The target was a putative transposase from Pseudomonadota.

Target sequence: MREKNDPSDLSRERFEQIRPILEQARKRTKPVTVDMYEVWCAVLYLLRTRCPWRALPSDFPKWRTVHSYFAKWSEVDDEGMSLLERALKKWLSENLSG

Starting antibody Fv, with VH and VL each numbered sequentially: VH: DVQLQESGPSLVKPSQTLSLTCSVTGDSISSGYWSWIRKFPGNRLEYMGFVFDKGTKYYNPSLKSRISITRDTSKNQYYLDLNSVTTEDTATYYCANGGLDYWGQGTLVTVSA VL: DIVLTQSPATLSVTPGNSVSLSCRASQSVTGSLHWYQQKSHESPRLLIKYGFFGESGIPSRFSGSGSGTDFTLSINSVETEDFGMYFCQQEDSNLSTFGGGTKLEIK

Structure prediction before any mutation:
């Protein structure tokens, strides 16, 4: 678990807004044993840096775990969009004026 | 901004070693990963390999016995050595950062007797 | 190794029309499929990463879609500056490979 201070607390609250989108991929009854916020943070890091999967910093969840969720979230649906794309759109939205 | 520039010979004879240098400015090569890619005549791209933090390396298996990628962090440069070249190694060689969002301009290396 | 087959090899289009470029993988690509543009005498330029995510500074007319084995780069209302080569790339855990490219040319 990464050290949490004031910015990470706000980011974790923001993650709760997108968590339901990502949880649509869960069709198994097996309990989740990894902190999904930490997986999301790893995904954001990968999207920014394109680091090699095996080079994912060790303070993130194990790279195979992150890769597994990334792959599930990246599957496109009948509308041509993935859960990853939907979640990222909501995450990056700073303007909810509308 | 990150800038990369390839340098080295433009002509190499068969069986010799092709040696190229990538000079990097705007970022330190001591962190992140740093790649070599080549483009053959006919527009085929091949990812050759990278060097990463603490000197960890990855080489394309098709080149593994012939390729070496090294770095000198004090000069902020990294290097490609490709041994035992043939005319089929004629290509434009690019260095690039790990995200492949910054590329050098490319250097054409011709392997010819 | 994962082979990427791009089609068509050449695509002729009148500026203003929209096009789609295909990249098909020989096996599922579950982590990293990226798209590049390369114009004559220039270095490749990253357009789309991870199948859908546009690189900073890339015009919004470029978009990517697809998953598994079938990926598409779409260019809405092609402009004259868009002509050139387009490549897809996968970064599987052991070996990165590129597709053979699609040449986008003026009709």
């Amino acid at each position: 678990m990464r050290e949490k201070n004031d910015p990470s607390d706000l980011s974790r609250e923001r993650f709760e807004q997108i968590r339901p989108i990502l949880e649509q991929a869960r069709k198994r009854t097996k309990p989740v044993t990894v902190d999904m916020y930490e997986v999301w943070c790893a995904v954001l890091y990968l999207l920014r840096t394109r680091c090699p999967w095996r080079a994912l910093p060790s303070d993130f969840p194990k790279w195979r775990t992150v890769h597994s969720y990334f792959a599930k979230w990246s599957e496109v649906d009948d509308e041509g969009m993935s859960l990853l794309e939907r979640a990222l759109k909501k995450w990056l939205s700073e303007n909810l004026s509308g | 901004d990150v800038q990369l520039q390839e340098s080295g010979p433009s002509l190499v004879k068969p069986s010799q070693t092709l040696s190229l240098t990538c000079s990097v400015t705007g970022d330190s090569i001591s962190s992140g990963y740093w790649s070599w890619i080549r483009k053959f005549p006919g527009n085929r791209l091949e990812y050759m390999g990278f060097v990463f933090d603490k000197g960890t390396k990855y080489y394309n298996p098709s080149l593994k016995s012939r390729i070496s990628i090294t770095r000198d962090t004090s000069k902020n440069q990294y290097y490609l050595d490709l041994n035992s070249v043939t005319t089929e190694d004629t290509a434009t060689y690019y260095c690039a950062n790990g995200g492949l969002d910054y590329w050098g301009q490319g250097t054409l290396v011709t392997v010819s007797a | 190794d994962i082979v990427l087959t791009q089609s068509p090899a050449t695509l002729s289009v009148t500026p203003g029309n929209s096009v789609s470029l295909s990249c098909r993988a020989s096996q599922s690509v579950t982590g990293s499929l990226h798209w590049y543009q390369q114009k004559s005498h220039e270095s490749p330029r990253l357009l789309i990463k991870y199948g859908f995510f546009g690189e900073s500074g890339i015009p919004s007319r470029f978009s990517g879609s697809g998953s598994g084995t079938d990926f598409t780069l779409s260019i809405n209302s092609v402009e004259t500056e868009d002509f050139g080569m387009y490549f897809c790339q996968q970064e599987d855990s052991n070996l990165s490979t590129f597709g053979g490219g699609t040449k986008l040319e003026i009709k």

All structures and effects on binding described here were predicted by a model, so they are plausible estimates rather than measurements.

The first mutant carried VL S32D, at a CDR-L1 serine that hydrogen-bonded to target W53. Predicted affinity fell relative to the starting design, which remained the parent. Aspartate kept the bond to W53, so the contacts did not explain the drop; there may have been a cost to placing a charge against this aromatic part of the target.

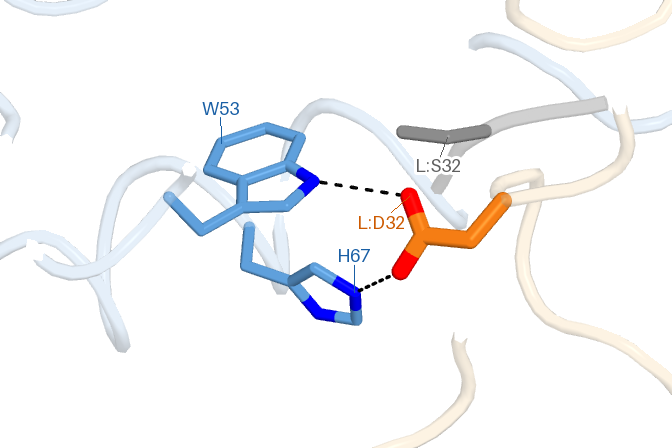
VL S32D is shown with the old side chain in gray, the new one in orange, and target W53 and H67 in blue. Dashes in these pictures mark polar contacts in a single prediction; the discussion ignores those that don't recur across predictions.

VL K49M replaced a framework lysine that hydrogen-bonded to the backbone of target L47 and lay against target R50. The mutation was computed to be unfavorable. Methionine still touched R50 but could not donate the hydrogen bond, and VL F53 lost its contact with target L88 while VL Q89 lost its bond to R50. The lysine's amino group probably helped to seat the surrounding interface.

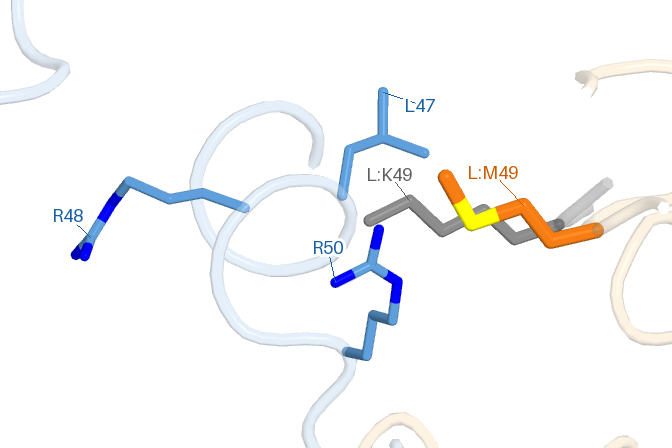
VL K49M is shown with target L47, R48 and R50.

The next mutant combined VL S32A, removing the hydroxyl that bonded to target W53, with VL F52L, at a CDR-L2 ring resting on target L84, E85 and L88. It ranked far lower than the parent. The model could not place the antibody with confidence, so no new contacts could be read. The missing hydrogen bond, the smaller hydrophobic surface or both could have been responsible.

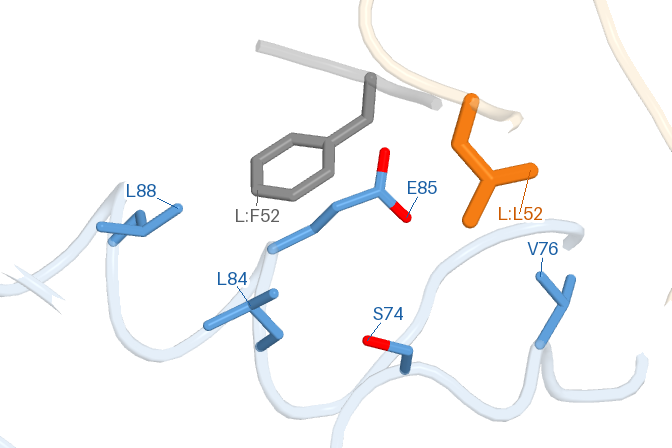
VL F52L is shown with target S74, V76, L84, E85 and L88.

VH G98D put an acid at a CDR-H3 glycine that only grazed target R50. Predicted affinity fell, and no reliable binding mode emerged. A nearby arginine was apparently not enough to reward a negative charge, perhaps because the loop relied on the flexibility of glycine.

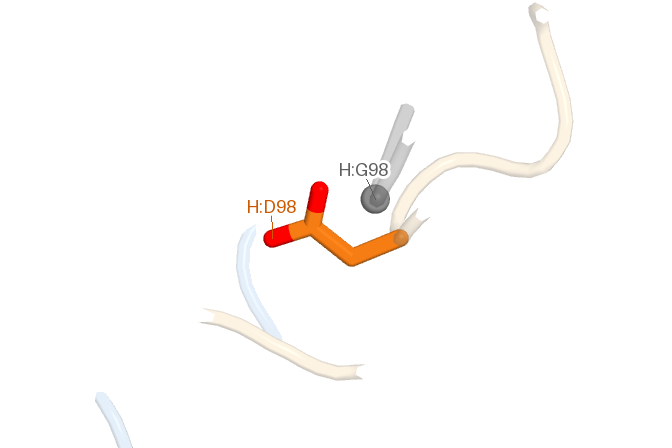
VH G98D is shown, with no target residue close enough to be drawn.

VH G98F changed the same glycine and came with VL Y50H, at a CDR-L2 tyrosine that hydrogen-bonded to the backbone of target L46 and contacted target L46, L47, R50 and F70. The pair was predicted to be severely damaging, and the arrangement of the complex was uncertain. Histidine may have been too short to do the tyrosine's work, or phenylalanine may have crowded CDR-H3; the two effects could not be separated.

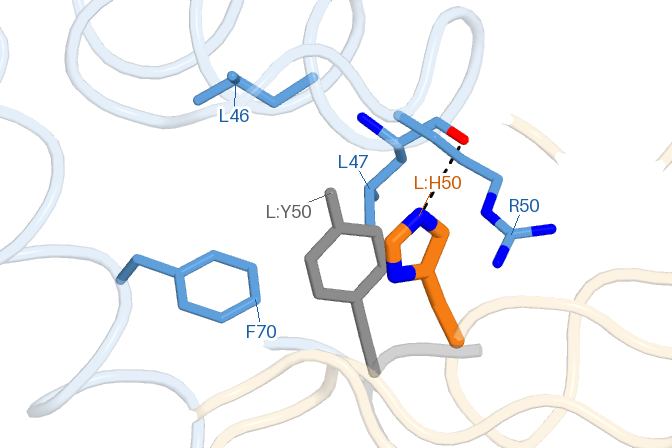
VL Y50H is shown with target L46, L47, R50 and F70.

VH Y33W and VH G99W were made together. The CDR-H1 tyrosine had bonded to the backbone of target R50 and lain against target R50, C51 and P52, while the CDR-H3 glycine had bonded to R50 through its own backbone. Predicted affinity fell sharply. There was no trustworthy structure to inspect, but one or both tryptophans were plausibly too bulky for the space around R50.

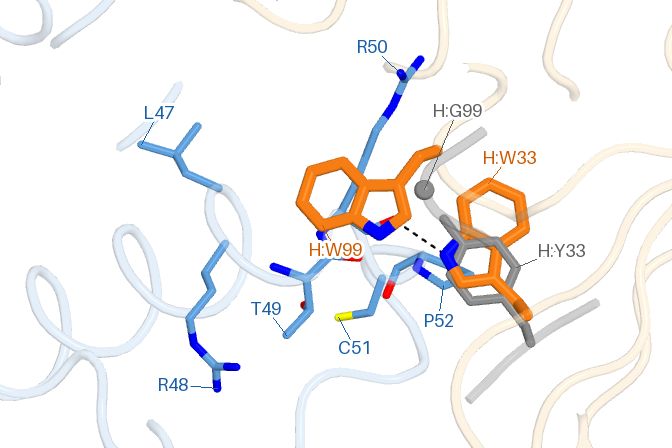
VH Y33W and VH G99W are shown with the target stretch from L47 to P52.

VL S32L exchanged the serine that bonded to target W53 for a branched hydrocarbon. This was computed to be highly unfavorable, and the model found no convincing way to dock the mutant. Leucine has no side-chain hydrogen-bonding group, and its bulk may have fitted poorly despite the aromatic surroundings.

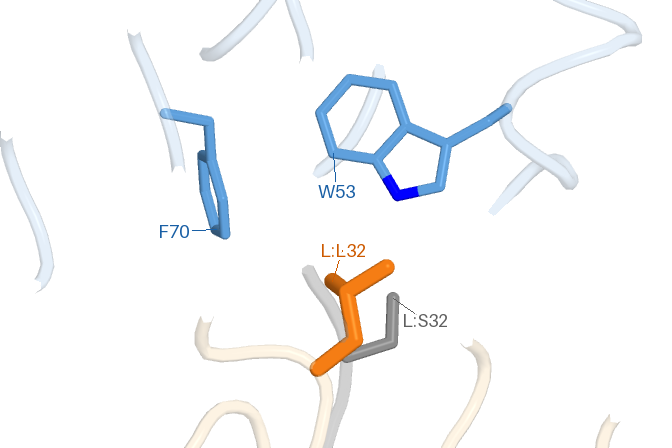
VL S32L is shown with target W53 and F70.

Another mutant paired VH G99S, at the glycine whose backbone bonded to target R50, with VL T30I, at a CDR-L1 threonine that bonded to target H67 and touched target A71. It ranked far below the parent, with its placement on the target unresolved. Serine might have disturbed the CDR-H3 backbone, and isoleucine lacked the threonine's hydroxyl, but neither could be singled out.

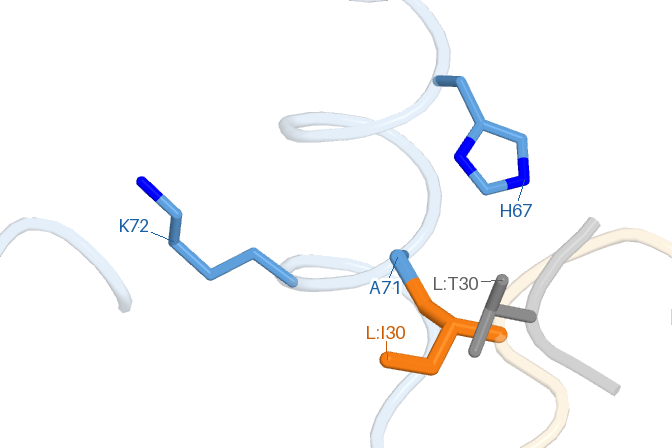
VL T30I is shown with target H67, A71 and K72.

VH F52Y added a hydroxyl to a CDR-H2 ring touching target A55, and the accompanying VL N94R replaced a CDR-L3 asparagine that hydrogen-bonded to target R54. The pair was predicted to be tolerated, ranking about level with the parent, and was not carried forward. Tyrosine kept the A55 contact, and arginine lay alongside R54 without the hydrogen bond. Both sites seemed permissive, although opposing effects could have cancelled.

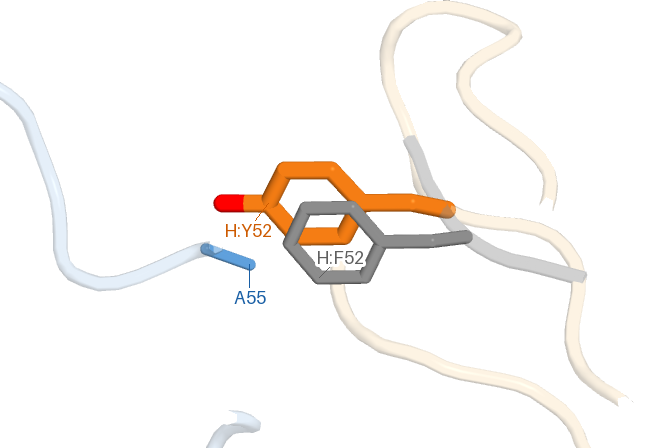
VH F52Y is shown with target A55.

VL S32N put an amide in place of the hydroxyl that bonded to target W53. Predicted affinity rose, and this mutant became the parent. Asparagine kept the bond and added packing against target W53 and F70, while VL S67 gained a bond to the backbone of target S74 and lost its packing against target V76. Given the results with aspartate and leucine, which are similar in size, the likely advantage was extra contact from a group that was polar but uncharged.

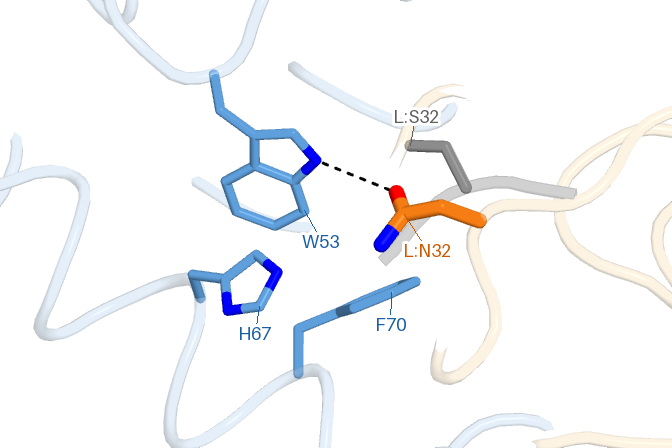
VL S32N is shown with target W53, H67 and F70.

On this parent, VL H34E replaced a CDR-L1 histidine lying against target R50, and VL N94T replaced the asparagine bonded to target R54. The combination was predicted to be very damaging and yielded no dependable complex. R50 already formed a salt bridge with VL E91, so a second acid may have brought more repulsion than benefit, though the threonine could also have contributed.

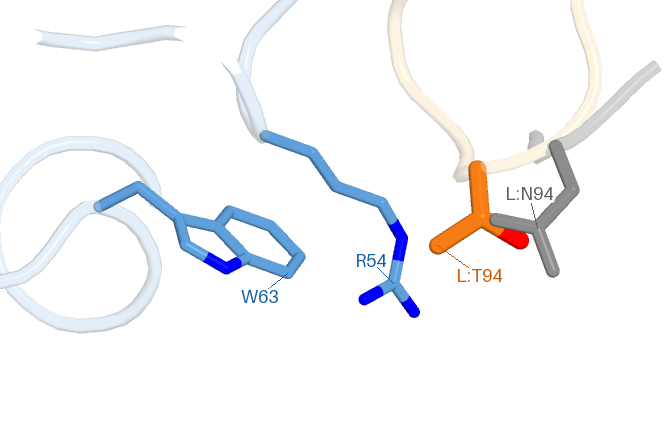
VL N94T is shown with target R54 and W63.

VL G31I added a side chain at a CDR-L1 glycine that made only faint contact with target F70 and S74. The mutant ranked far lower. Isoleucine reached target F70, S74 and L84, and VL S93 picked up contacts with target R54 and W63, but VL F52 lost its hold on target L84 and L88. The new bulk probably displaced hydrophobic packing that was worth more than the contacts it added.

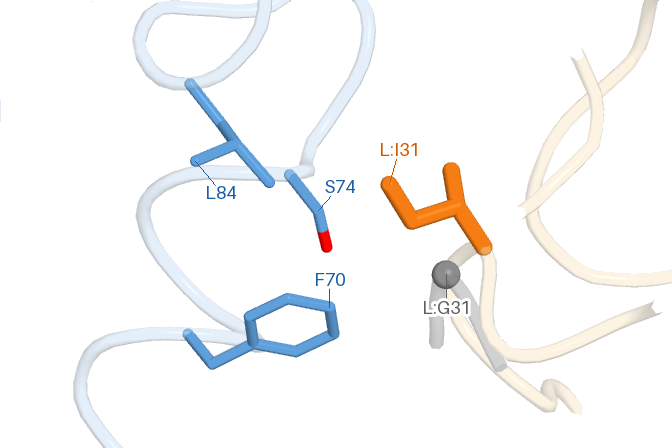
VL G31I is shown with target F70, S74 and L84.

VH Y33F removed the hydroxyl from a tyrosine that, in this parent, touched target C51 and P52 without a hydrogen bond. With it came VL N94E, at the asparagine bonded to target R54. Together they were computed to be favorable, and both joined VL S32N in the new parent. Phenylalanine contacted target C51, P52 and A55, and glutamate lay against R54 and formed a salt bridge with it. VL T30 gained contact with target F70 and VL D92 bonded to target W53, while VL N32 lost its contacts with both. The charge pairing and the removal of an unused hydroxyl were both plausible benefits, but neither mutation was tested alone.

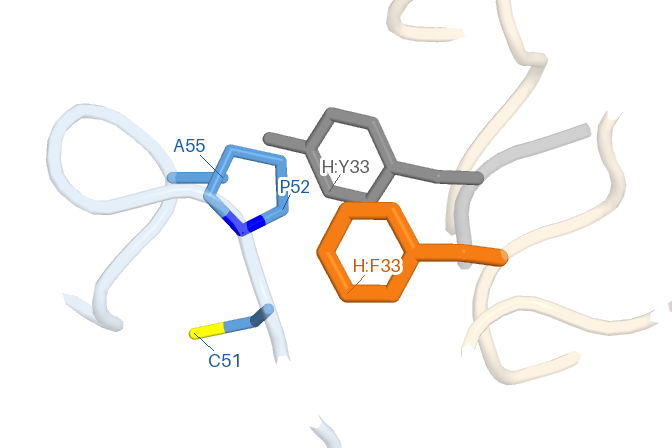
VH Y33F is shown with target C51, P52 and A55.

VL G31Y placed an aromatic ring at the glycine that skimmed target F70 and S74. Predicted affinity fell steeply. Tyrosine contacted target S74, S82 and L84 and hydrogen-bonded to target S82 and E85, and VL F53 gained contact with target L47. However, VL F52 came away from L84, VL S67 lost its bond to the backbone of target V76, and VL D92 lost its bond to target W53. Like isoleucine, tyrosine seemed to compete with VL F52 for the same surface.

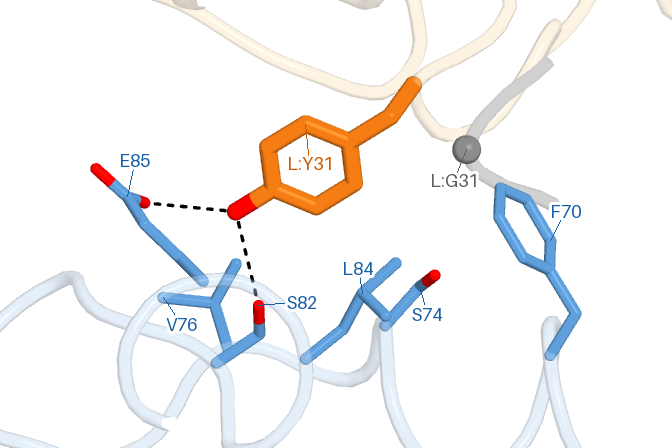
VL G31Y is shown with target F70, S74, V76, S82, L84 and E85.

VL D92E lengthened a CDR-L3 acid that hydrogen-bonded to target W53 and H67. The mutation was predicted to be advantageous and was kept. Glutamate retained only the bond to H67, and VL T30 lost its contact with target F70. The contacts did not account for the gain, although the longer side chain may have reached H67 with less strain.

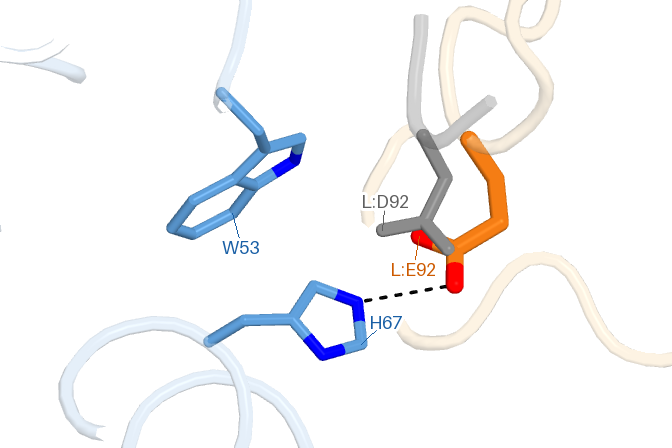
VL D92E is shown with target W53 and H67.

That mutant was the best design overall, carrying VH Y33F with VL S32N, D92E and N94E. It ranked far higher than the starting design, and its interface was predicted with confidence.

Final sequences: VH: DVQLQESGPSLVKPSQTLSLTCSVTGDSISSGFWSWIRKFPGNRLEYMGFVFDKGTKYYNPSLKSRISITRDTSKNQYYLDLNSVTTEDTATYYCANGGLDYWGQGTLVTVSA VL: DIVLTQSPATLSVTPGNSVSLSCRASQSVTGNLHWYQQKSHESPRLLIKYGFFGESGIPSRFSGSGSGTDFTLSINSVETEDFGMYFCQQEESELSTFGGGTKLEIK

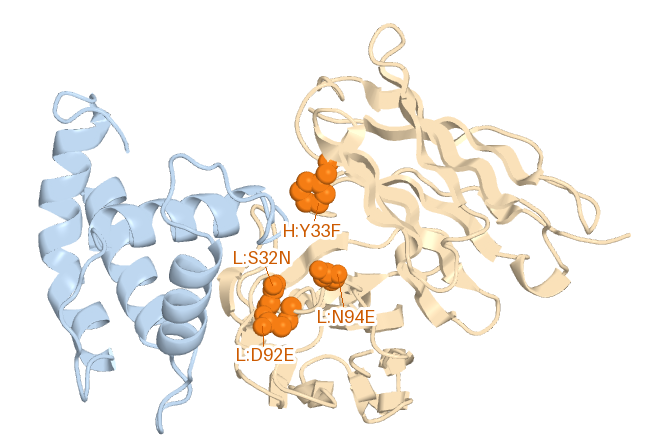
The whole final complex is shown with the target in pale blue, the binder in pale orange, and the side chains that differ from the start as orange spheres.

The predictions favored a binder that enclosed target R50, with a salt bridge from VL E91, hydrogen bonds from VL Y36, VL Q89 and the backbone of VH G99, and packing from VL H34, K49 and Y50. That lysine and tyrosine also bonded to the target backbone, as did VL S67. Aromatic rings covered two further patches: VL F52 and F53 met the target helix bearing L84 and L88, and VH F33, F50 and F52 met target C51, P52 and A55. Several of these positions were never mutated, so their importance rested on the modelled contacts alone. The preferred substitutions were a neutral amide at VL 32, glutamate at VL 92 facing target H67 and, as a pair, phenylalanine at VH 33 with glutamate at VL 94 facing target R54.

The predictions disfavored bulk at VL G31, aspartate or leucine at VL 32, methionine at VL K49 and aspartate at VH G98. They also supported keeping VH G99 and VL T30, H34, Y50 and F52, although these were changed only in double mutants. Added contacts brought no predicted benefit when they came at the expense of the packing of VL F52 against target L84.